Variants of a minibinder against dephospho-CoA kinase

A phenylalanine projecting from a target helix was the most distinctive residue of this site on dephospho-CoA kinase from Alphaproteobacteria. The starting design, a helical minibinder of 80 residues, gathered nonpolar side chains around its ring. All structures and effects described here were predicted by a structural model and, although plausible, were not verified by experiment.

Target sequence: MTRPTIIGLTGSIGMGKSTVAAMFAEAGIPVFDADAEVRAMQGPGGELVPAIEAAFPGSTGPNGVDRDRLGHQVFADKAALARLEAIVHPAVAAKRAAFLERHHDKRAVVFDIPLLFERGGHESVDRIVVVSAPEAVQRARVLARSGMTVEKFEHIYGLQLHDSEKRARADHVIDTGTSLDQTRAQVAELIATL

Starting binder sequence: GLEKFKIFFKYFREDLGTPEEFLQEMFLQGVSKEALYEVIKDSAKNAGQIMDVLFVLYIHDRDVFEYVEEEYEEYFKRNQ

Predicted complex (target, then binder):
């Protein structure tokens, strides 16, 4: 029995990565969302809460980890930041390992990895899938955010070079500048190659 | 570079970006984690927002991802 194909899913901001992740899930391909897992682990009753309270007394409350209080304890202290990192790293690793064990019988799994190329994780996946849209579509999506301006957008996002580099390194590109049905068809076609 | 990132950080503190956007720009500008720590150390006003950035940084750290890969490969070797 062969192990599941590991798909690394990434894309620049405004490219519709979450939409494509949902389409993989609709098609029965499990998706791991590390951000969602960590949010649950630090919420009410979350497994990070006791460890973070023990290391940083007063940093948690009824709603889980209090990010403001935790931040005030760690920002000016590199040793405190290292201690927090040492708590979070093994917890996330355990969640990823449990996810892989739970889905060992699937033909593929997706890791939703926003920083895939930026953090060098591309060496750890079997297939790289980049979610992309034409620059005009991306621009429109980002500018629709509350408080975003053309000036801020142009200052913040060197999007054209960044996205083109990601696309060049991808095994597959999913174009979200199309209709949702056409995007879903691209996902289905990719899955058929697995 | 670091100077362009400081301009971006100024806009980010207006609560207009996401942790992913922050980190993507940080890495694009070649800003190290250590340099980030110096930039944020006096940022009491936005502590919660900046802590969200640090959580995203930590959960997407390359070392954590590489550890998970090793566990996965060992699992499949034992169960083949």
């Amino acid at each position: 029995m062969t192990r599941p194909t590991i798909i690394g899913l990434t894309g620049s901001i405004g490219m519709g990565k979450s939409t494509v992740a949902a389409m993989f899930a609709e098609a029965g391909i499990p998706v791991f969302d590390a951000d969602a897992e960590v949010r649950a682990m630090q919420g009410p009753g979350g497994e990070l809460v006791p460890a973070i309270e023990a290391a940083f007394p007063g940093s948690t409350g009824p709603n889980g980890v209090d990010r403001d209080r935790l931040g005030h304890q760690v920002f000016a202290d590199k040793a405190a930041l290292a201690r927090l990192e040492a708590i979070v790293h093994p917890a996330v690793a355990a969640k990823r390992a449990a996810f892989l064990e739970r889905h060992h019988d699937k033909r593929a799994v997706v890791f939703d990895i926003p920083l895939l190329f930026e953090r060098g994780g591309h060496e750890s996946v079997d297939r790289i899938v980049v979610v992309s849209a034409p620059e005009a579509v991306q621009r429109a999506r980002v500018l629709a955010r509350s408080g975003m301006t053309v000036e801020k957008f142009e200052h913040i996002y060197g999007l054209q070079l960044h996205d083109s580099e990601k696309r060049a390194r991808a095994d597959h590109v999913i174009d979200t500048g199309t209709s949702l049905d056409q995007t879903r068809a691209q996902v289905a076609e990719l899955i058929a190659t697995l | 570079g670091l100077e362009k990132f400081k301009i971006f950080f100024k806009y980010f503190r207006e609560d207009l970006g996401t942790p992913e956007e922050f980190l993507q720009e940080m890495f694009l500008q070649g800003v190290s984690k250590e340099a980030l720590y110096e930039v944020i150390k006096d940022s009491a006003k936005n502590a919660g927002q900046i802590m969200d950035v640090l959580f995203v940084l930590y959960i997407h750290d390359r070392d954590v991802f590489e550890y998970v890969e090793e566990e996965y490969e060992e699992y499949f070797k034992r169960n083949q």

Each trial mutated the parent sequence, meaning the best binder up to that point, and was compared with it.

Trial 1. R was changed to M at position 62, in binder helix 5, where the arginine had rested against target G120. The mutation was predicted to leave a weaker binder and was not kept. M62 touched target H89 and A93, but binder E38 lost its salt bridge to target K78, and binder E69 its hydrogen bond to target S124. The new packing probably did not repay these polar losses.

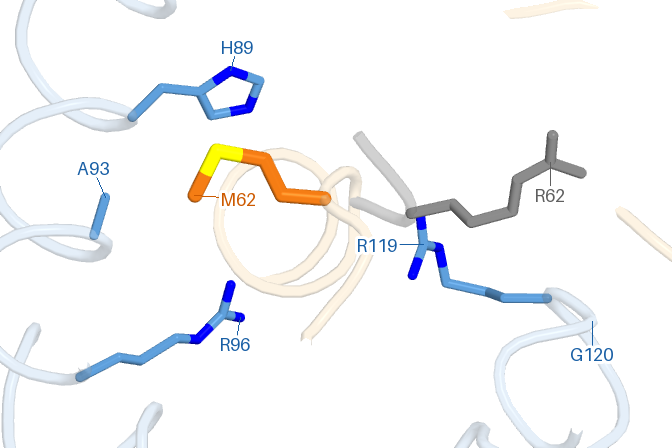
R to M at position 62, with the old side chain in gray, the new one in orange, and target residues including H89, A93 and G120 in blue. Dashes in these pictures mark polar contacts in a single prediction; the description keeps to bonds found in a majority of the models.

Trial 2. Y was changed to S at position 37, in helix 3, where the tyrosine had lain against target K78 and L81. The predicted effect on binding was strongly unfavorable. The variant could not be placed reliably on the target. Serine was presumably too small and polar to replace the ring's packing.

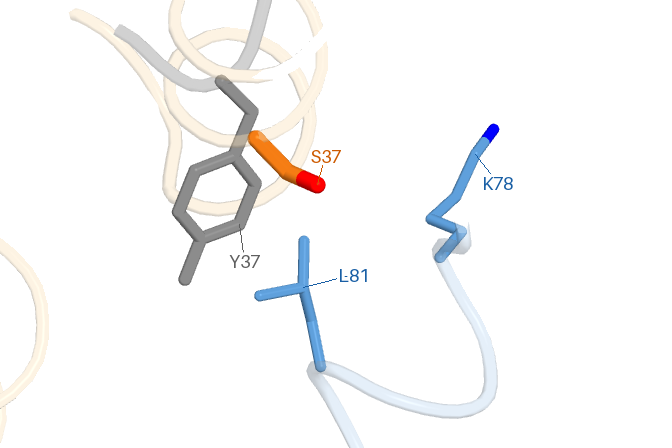
Y to S at position 37, with target K78 and L81.

Trial 3. E was changed to I at position 73, in helix 5, where the glutamate had formed a salt bridge with target R3. The mutation weakened computed binding. The binder shifted, bringing I73 against target D77, K78 and L81, while salt bridges from binder E21 to target R145 and from binder K33 to target E85 disappeared. In this parent sequence, the rearrangement apparently cost more than it returned.

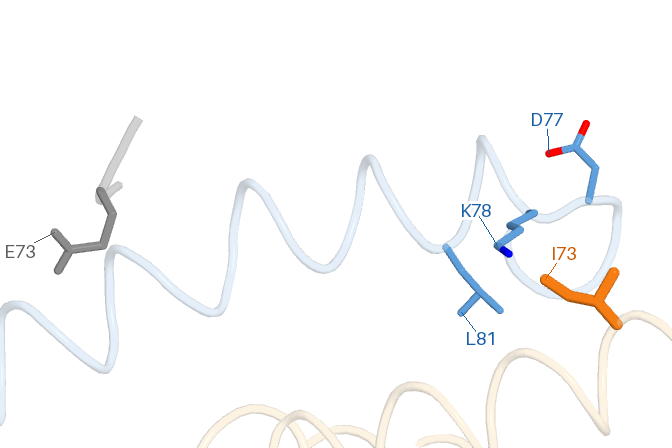
E to I at position 73, with the old binder laid onto the new pose beside target D77, K78 and L81.

Trial 4. E was changed to W at position 14, in helix 1, where the glutamate had paired with target K152. The complex was expected to form far less readily, and no dependable binding arrangement emerged. A bulky, neutral ring could not preserve the salt bridge, which may have helped to anchor this helix.

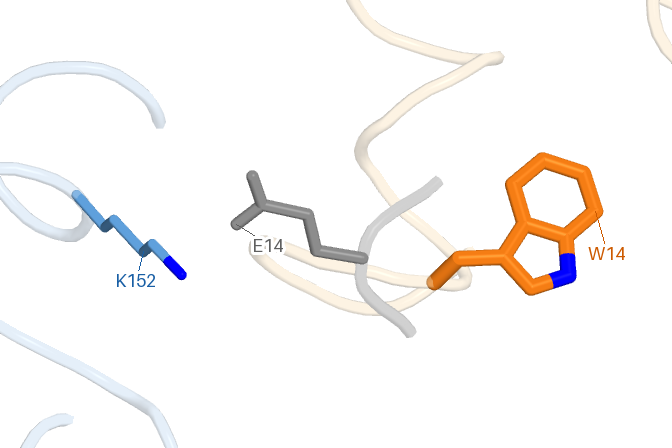
E to W at position 14, with target K152.

Trial 5. Helix 5 received V to I at position 68 and F to R at position 76. The valine had contacted target A93 and R96, and the phenylalanine target R3, P4 and H104. Predicted recognition of the target was poorer than in the parent sequence. In a shifted pose, I68 kept the same partners, R76 only grazed target E101, and binder E21 lost its salt bridge to target R145. Lost aromatic packing was a plausible cause, although neither mutation was tested alone.

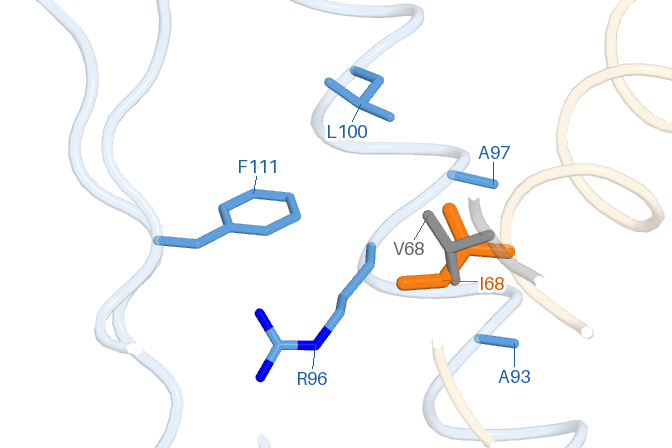
V to I at position 68, with target residues including A93 and R96.

Trial 6. E to I at position 25, in helix 2, was combined with Y to L at position 58, in helix 4. The glutamate had just reached target I156; the tyrosine had contacted target L84, E85 and V88, with a backbone hydrogen bond to H89. The pair was predicted to leave about as good a binder and was not adopted. I25 met target L159 and Q160, and L58 kept the tyrosine's partners while adding L81. Losses elsewhere, including contact between binder M51 and target F75, may have offset these gains.

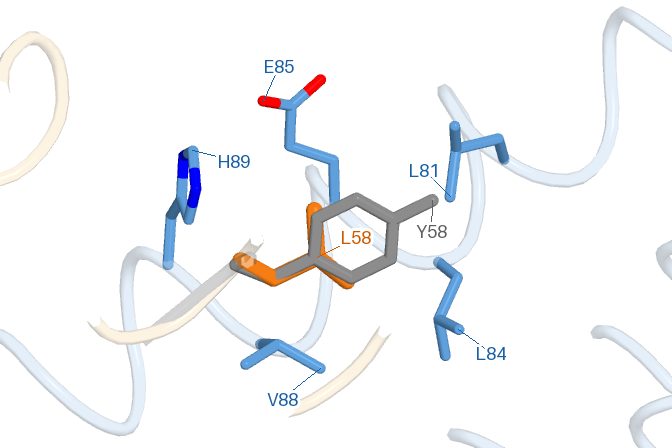
Y to L at position 58, with target L81, L84, E85, V88 and H89.

Trial 7. Y to L at position 58 was made alone, removing the same ring from beside target L84, E85 and V88. Its modelled effect on binding was unfavorable. The binder moved, and L58 retained only E85 and V88. The smaller side chain seemed to fit this parent sequence less well, which suggested that I25 had compensated for it in trial 6.

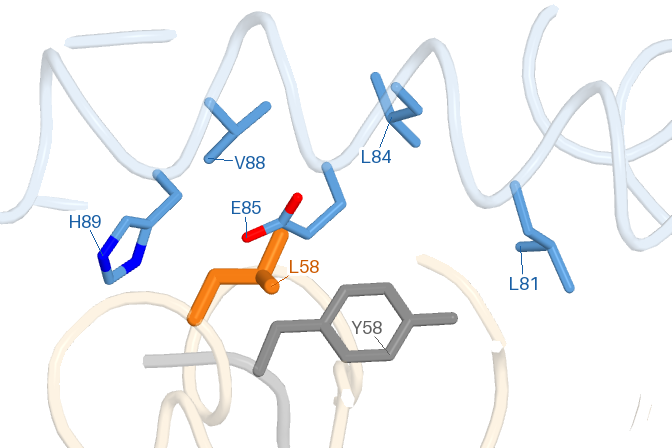
Y to L at position 58, shown among target L81, L84, E85, V88 and H89.

Trial 8. S to G at position 43, in helix 3, accompanied E to G at position 69, in helix 5. The serine had brushed target F75, and the glutamate had hydrogen bonded to target S124. Together the mutations greatly weakened predicted binding, and the binder's position became uncertain. Glycine tends to destabilize helices, so placing it in both may have loosened the fold, but the individual effects were not separated.

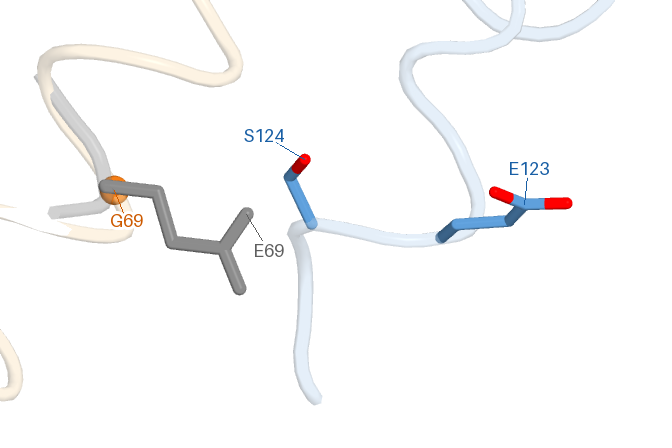
E to G at position 69, with target E123 and S124.

Trial 9. E to R at position 66 was paired with E to G at position 69, both in helix 5. Binder E66 had sat near the like charge of target E123, and binder E69 had bonded to target S124. The complex was predicted to form far more readily, and this variant became the parent sequence. The pose changed: R66 formed a salt bridge with target E85, G69 lay lightly against target F75 and L81, and binder E20 gained a salt bridge to target R39. Exchanging repulsion for attraction plausibly helped helix 5 settle on a different surface. Because G69 had also appeared in trial 8, R66 was the likelier contributor, though it was never isolated.

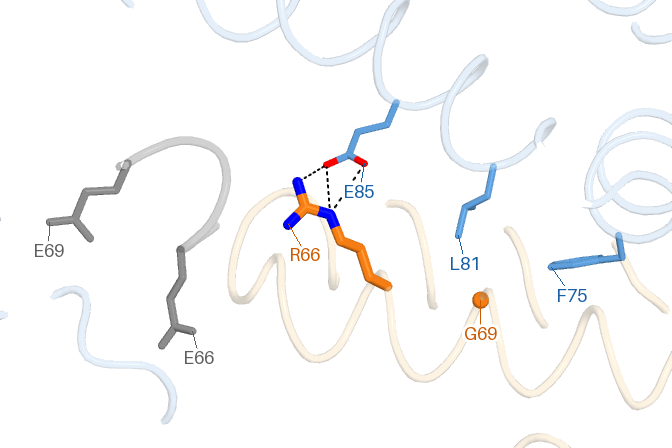
E to R at position 66 and E to G at position 69, with the old binder laid onto the new pose near target F75, L81 and E85.

Trial 10. K to Q at position 4, in helix 1, was combined with D to L at position 52, in helix 4. The lysine had made marginal contact with target H155, and the aspartate a salt bridge with target R67. Computed recognition was far poorer than in the parent sequence, and no trustworthy pose was obtained. Removal of the charge facing R67 was the more obvious explanation, but a role for position 4 could not be excluded.

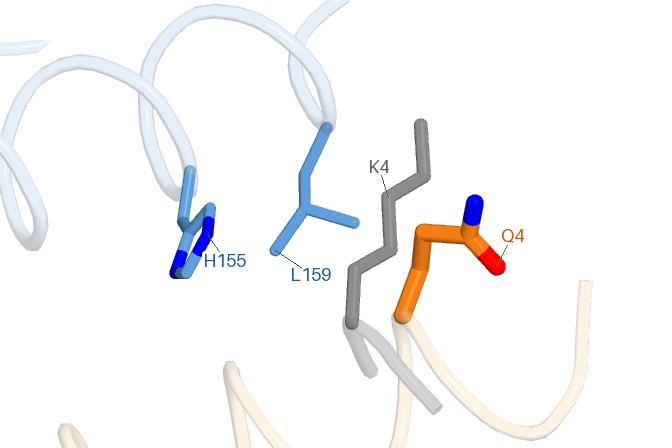
K to Q at position 4, with target H155 and L159.

Trial 11. Y to L at position 58 and E to I at position 73 were made together. In the parent sequence, the helix 4 tyrosine had contacted target E85, V88, H89 and V92 and hydrogen bonded to H89. The helix 5 glutamate had touched target F75 and K78 and bonded to the K78 backbone. The pair was predicted to leave a stronger binder and was carried forward. After another shift, L58 met target E85 and V88, I73 lay against target F75, D77, K78 and L81, and binder Q24 and E25 gained hydrogen bonds. Each mutation alone had been unfavorable in the starting design. With helix 5 already beside F75, isoleucine could perhaps add nonpolar packing at less cost, although the mutations may also have depended on each other.

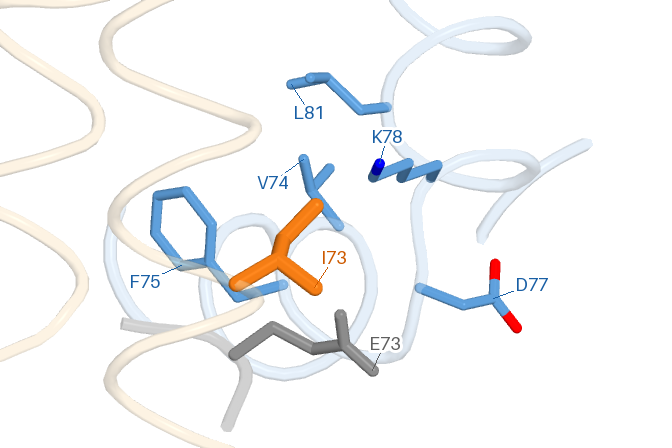
E to I at position 73, with target V74, F75, D77, K78 and L81.

Trial 12. K was changed to L at position 33, in helix 3, where the lysine had scarcely reached target F117. The predicted effect on binding was unfavorable. L33 found no consistent partner, binder E21 lost its salt bridge to target R145, and binder Q24 lost hydrogen bonds to target G11 and K17. Contacts at position 33 itself did not explain the result.

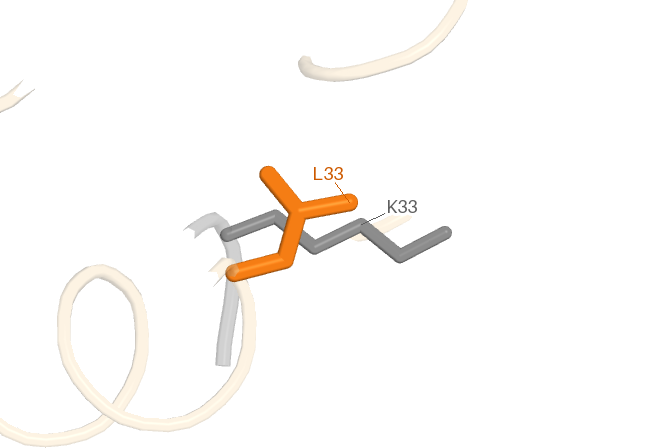
K to L at position 33, with the old binder laid onto the new pose and no target residue near enough to draw.

Trial 13. F to A at position 27, in helix 2, accompanied L to M at position 57, in helix 4. The phenylalanine had contacted target L115, L116 and R169, whereas the leucine had no regular target partner. The mutations left modelled binding about as it was and were not kept. A27 touched target F117, and M57 remained without a stable contact. The ring appeared dispensable here, unless methionine had compensated indirectly.

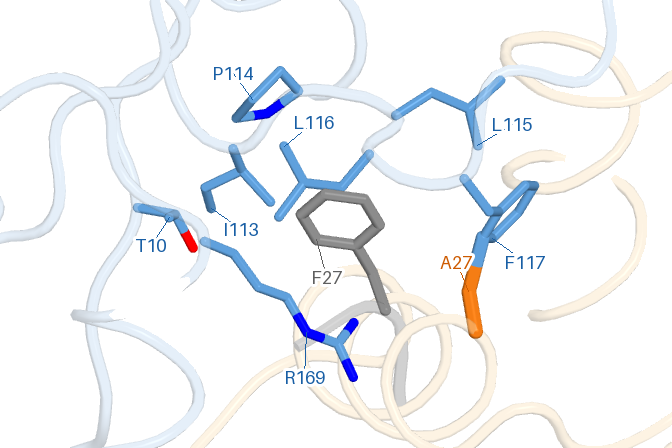
F to A at position 27, with target residues including L115, L116, F117 and R169.

Trial 14. G was changed to I at position 17, in the loop between helices 1 and 2, where the glycine had grazed target R145. The complex was expected to form more readily, and the variant became the parent sequence. I17 made only light contact with target I13, R145 and I156. However, the backbone of binder L16 gained a hydrogen bond to target R145, and binder Y11 gained one to target H155, while binder Q24 and E25 lost some of theirs. Replacing flexible glycine may have steadied the loop and positioned its neighbors.

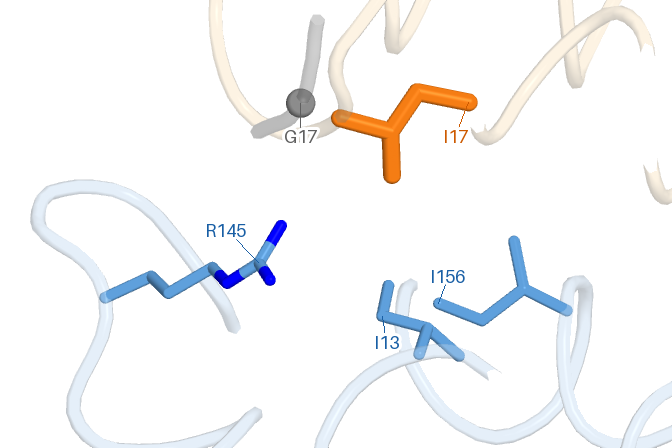
G to I at position 17, with target I13, R145 and I156.

Trial 15. L to E at position 28, in helix 2, was combined with F to L at position 55, in helix 4. The leucine had brushed target E118, and the phenylalanine had nestled among target Q42, R67, L70, L84 and V88. Predicted recognition was about equal to that of the parent sequence, which was retained. E28 formed a salt bridge with target K166, while L55 reached only R67. An electrostatic gain may have balanced a loss of packing.

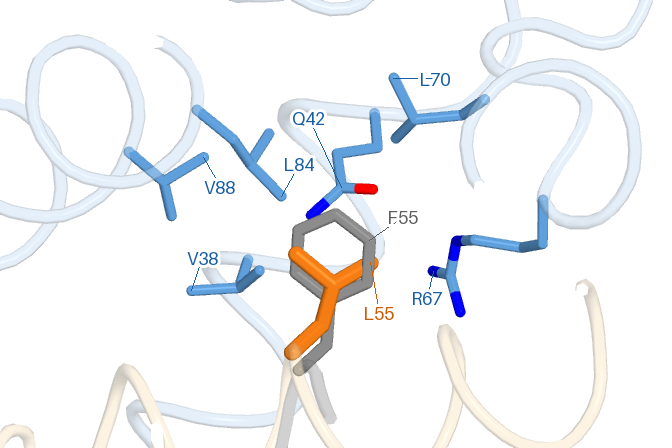
F to L at position 55, with target V38, Q42, R67, L70, L84 and V88.

The best design overall was that of trial 14, which differed from the start by carrying I17, L58, R66, G69 and I73. It was predicted to bind far better than the starting design, and its interface was modelled with confidence.

Final binder sequence: GLEKFKIFFKYFREDLITPEEFLQEMFLQGVSKEALYEVIKDSAKNAGQIMDVLFVLLIHDRDVFRYVGEEYIEYFKRNQ

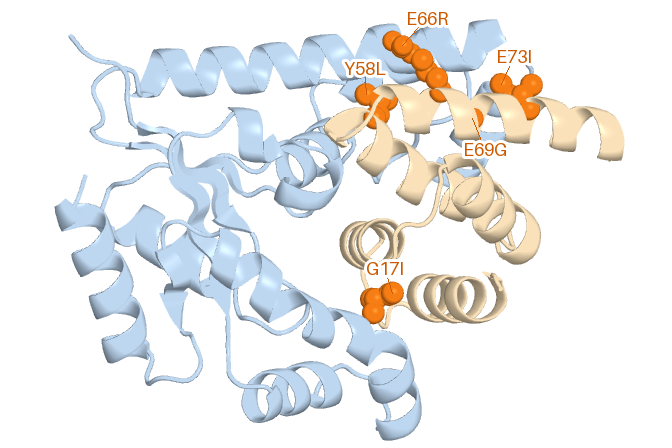
The whole final complex, with the target in pale blue, the binder in pale orange, and side chains that differ from the start as orange spheres.

The predictions favored a binder that enclosed target F75 with nonpolar and aromatic side chains, here A47, I50, M51 and L54 from helix 4 and Y72, I73 and F76 from helix 5. Binder F55 and L58 covered the adjoining surface around target V88. Leucine at position 58 and isoleucine at position 73 were favored only as a pair, once R66 and G69 were present. In the first loop, isoleucine was preferred to glycine at position 17.

Around this core, the predictions favored complementary charges: acidic binder residues at positions 14, 20, 21 and 52 facing target K152, R39, R145 and R67, respectively, and arginines at positions 62 and 66 facing target E85. They argued against nonpolar replacements for the binder's charges at positions 14, 33, 62 and probably 52. In the starting design, they also disfavored serine in place of Y37, simultaneous glycines at positions 43 and 69, and probably arginine in place of F76.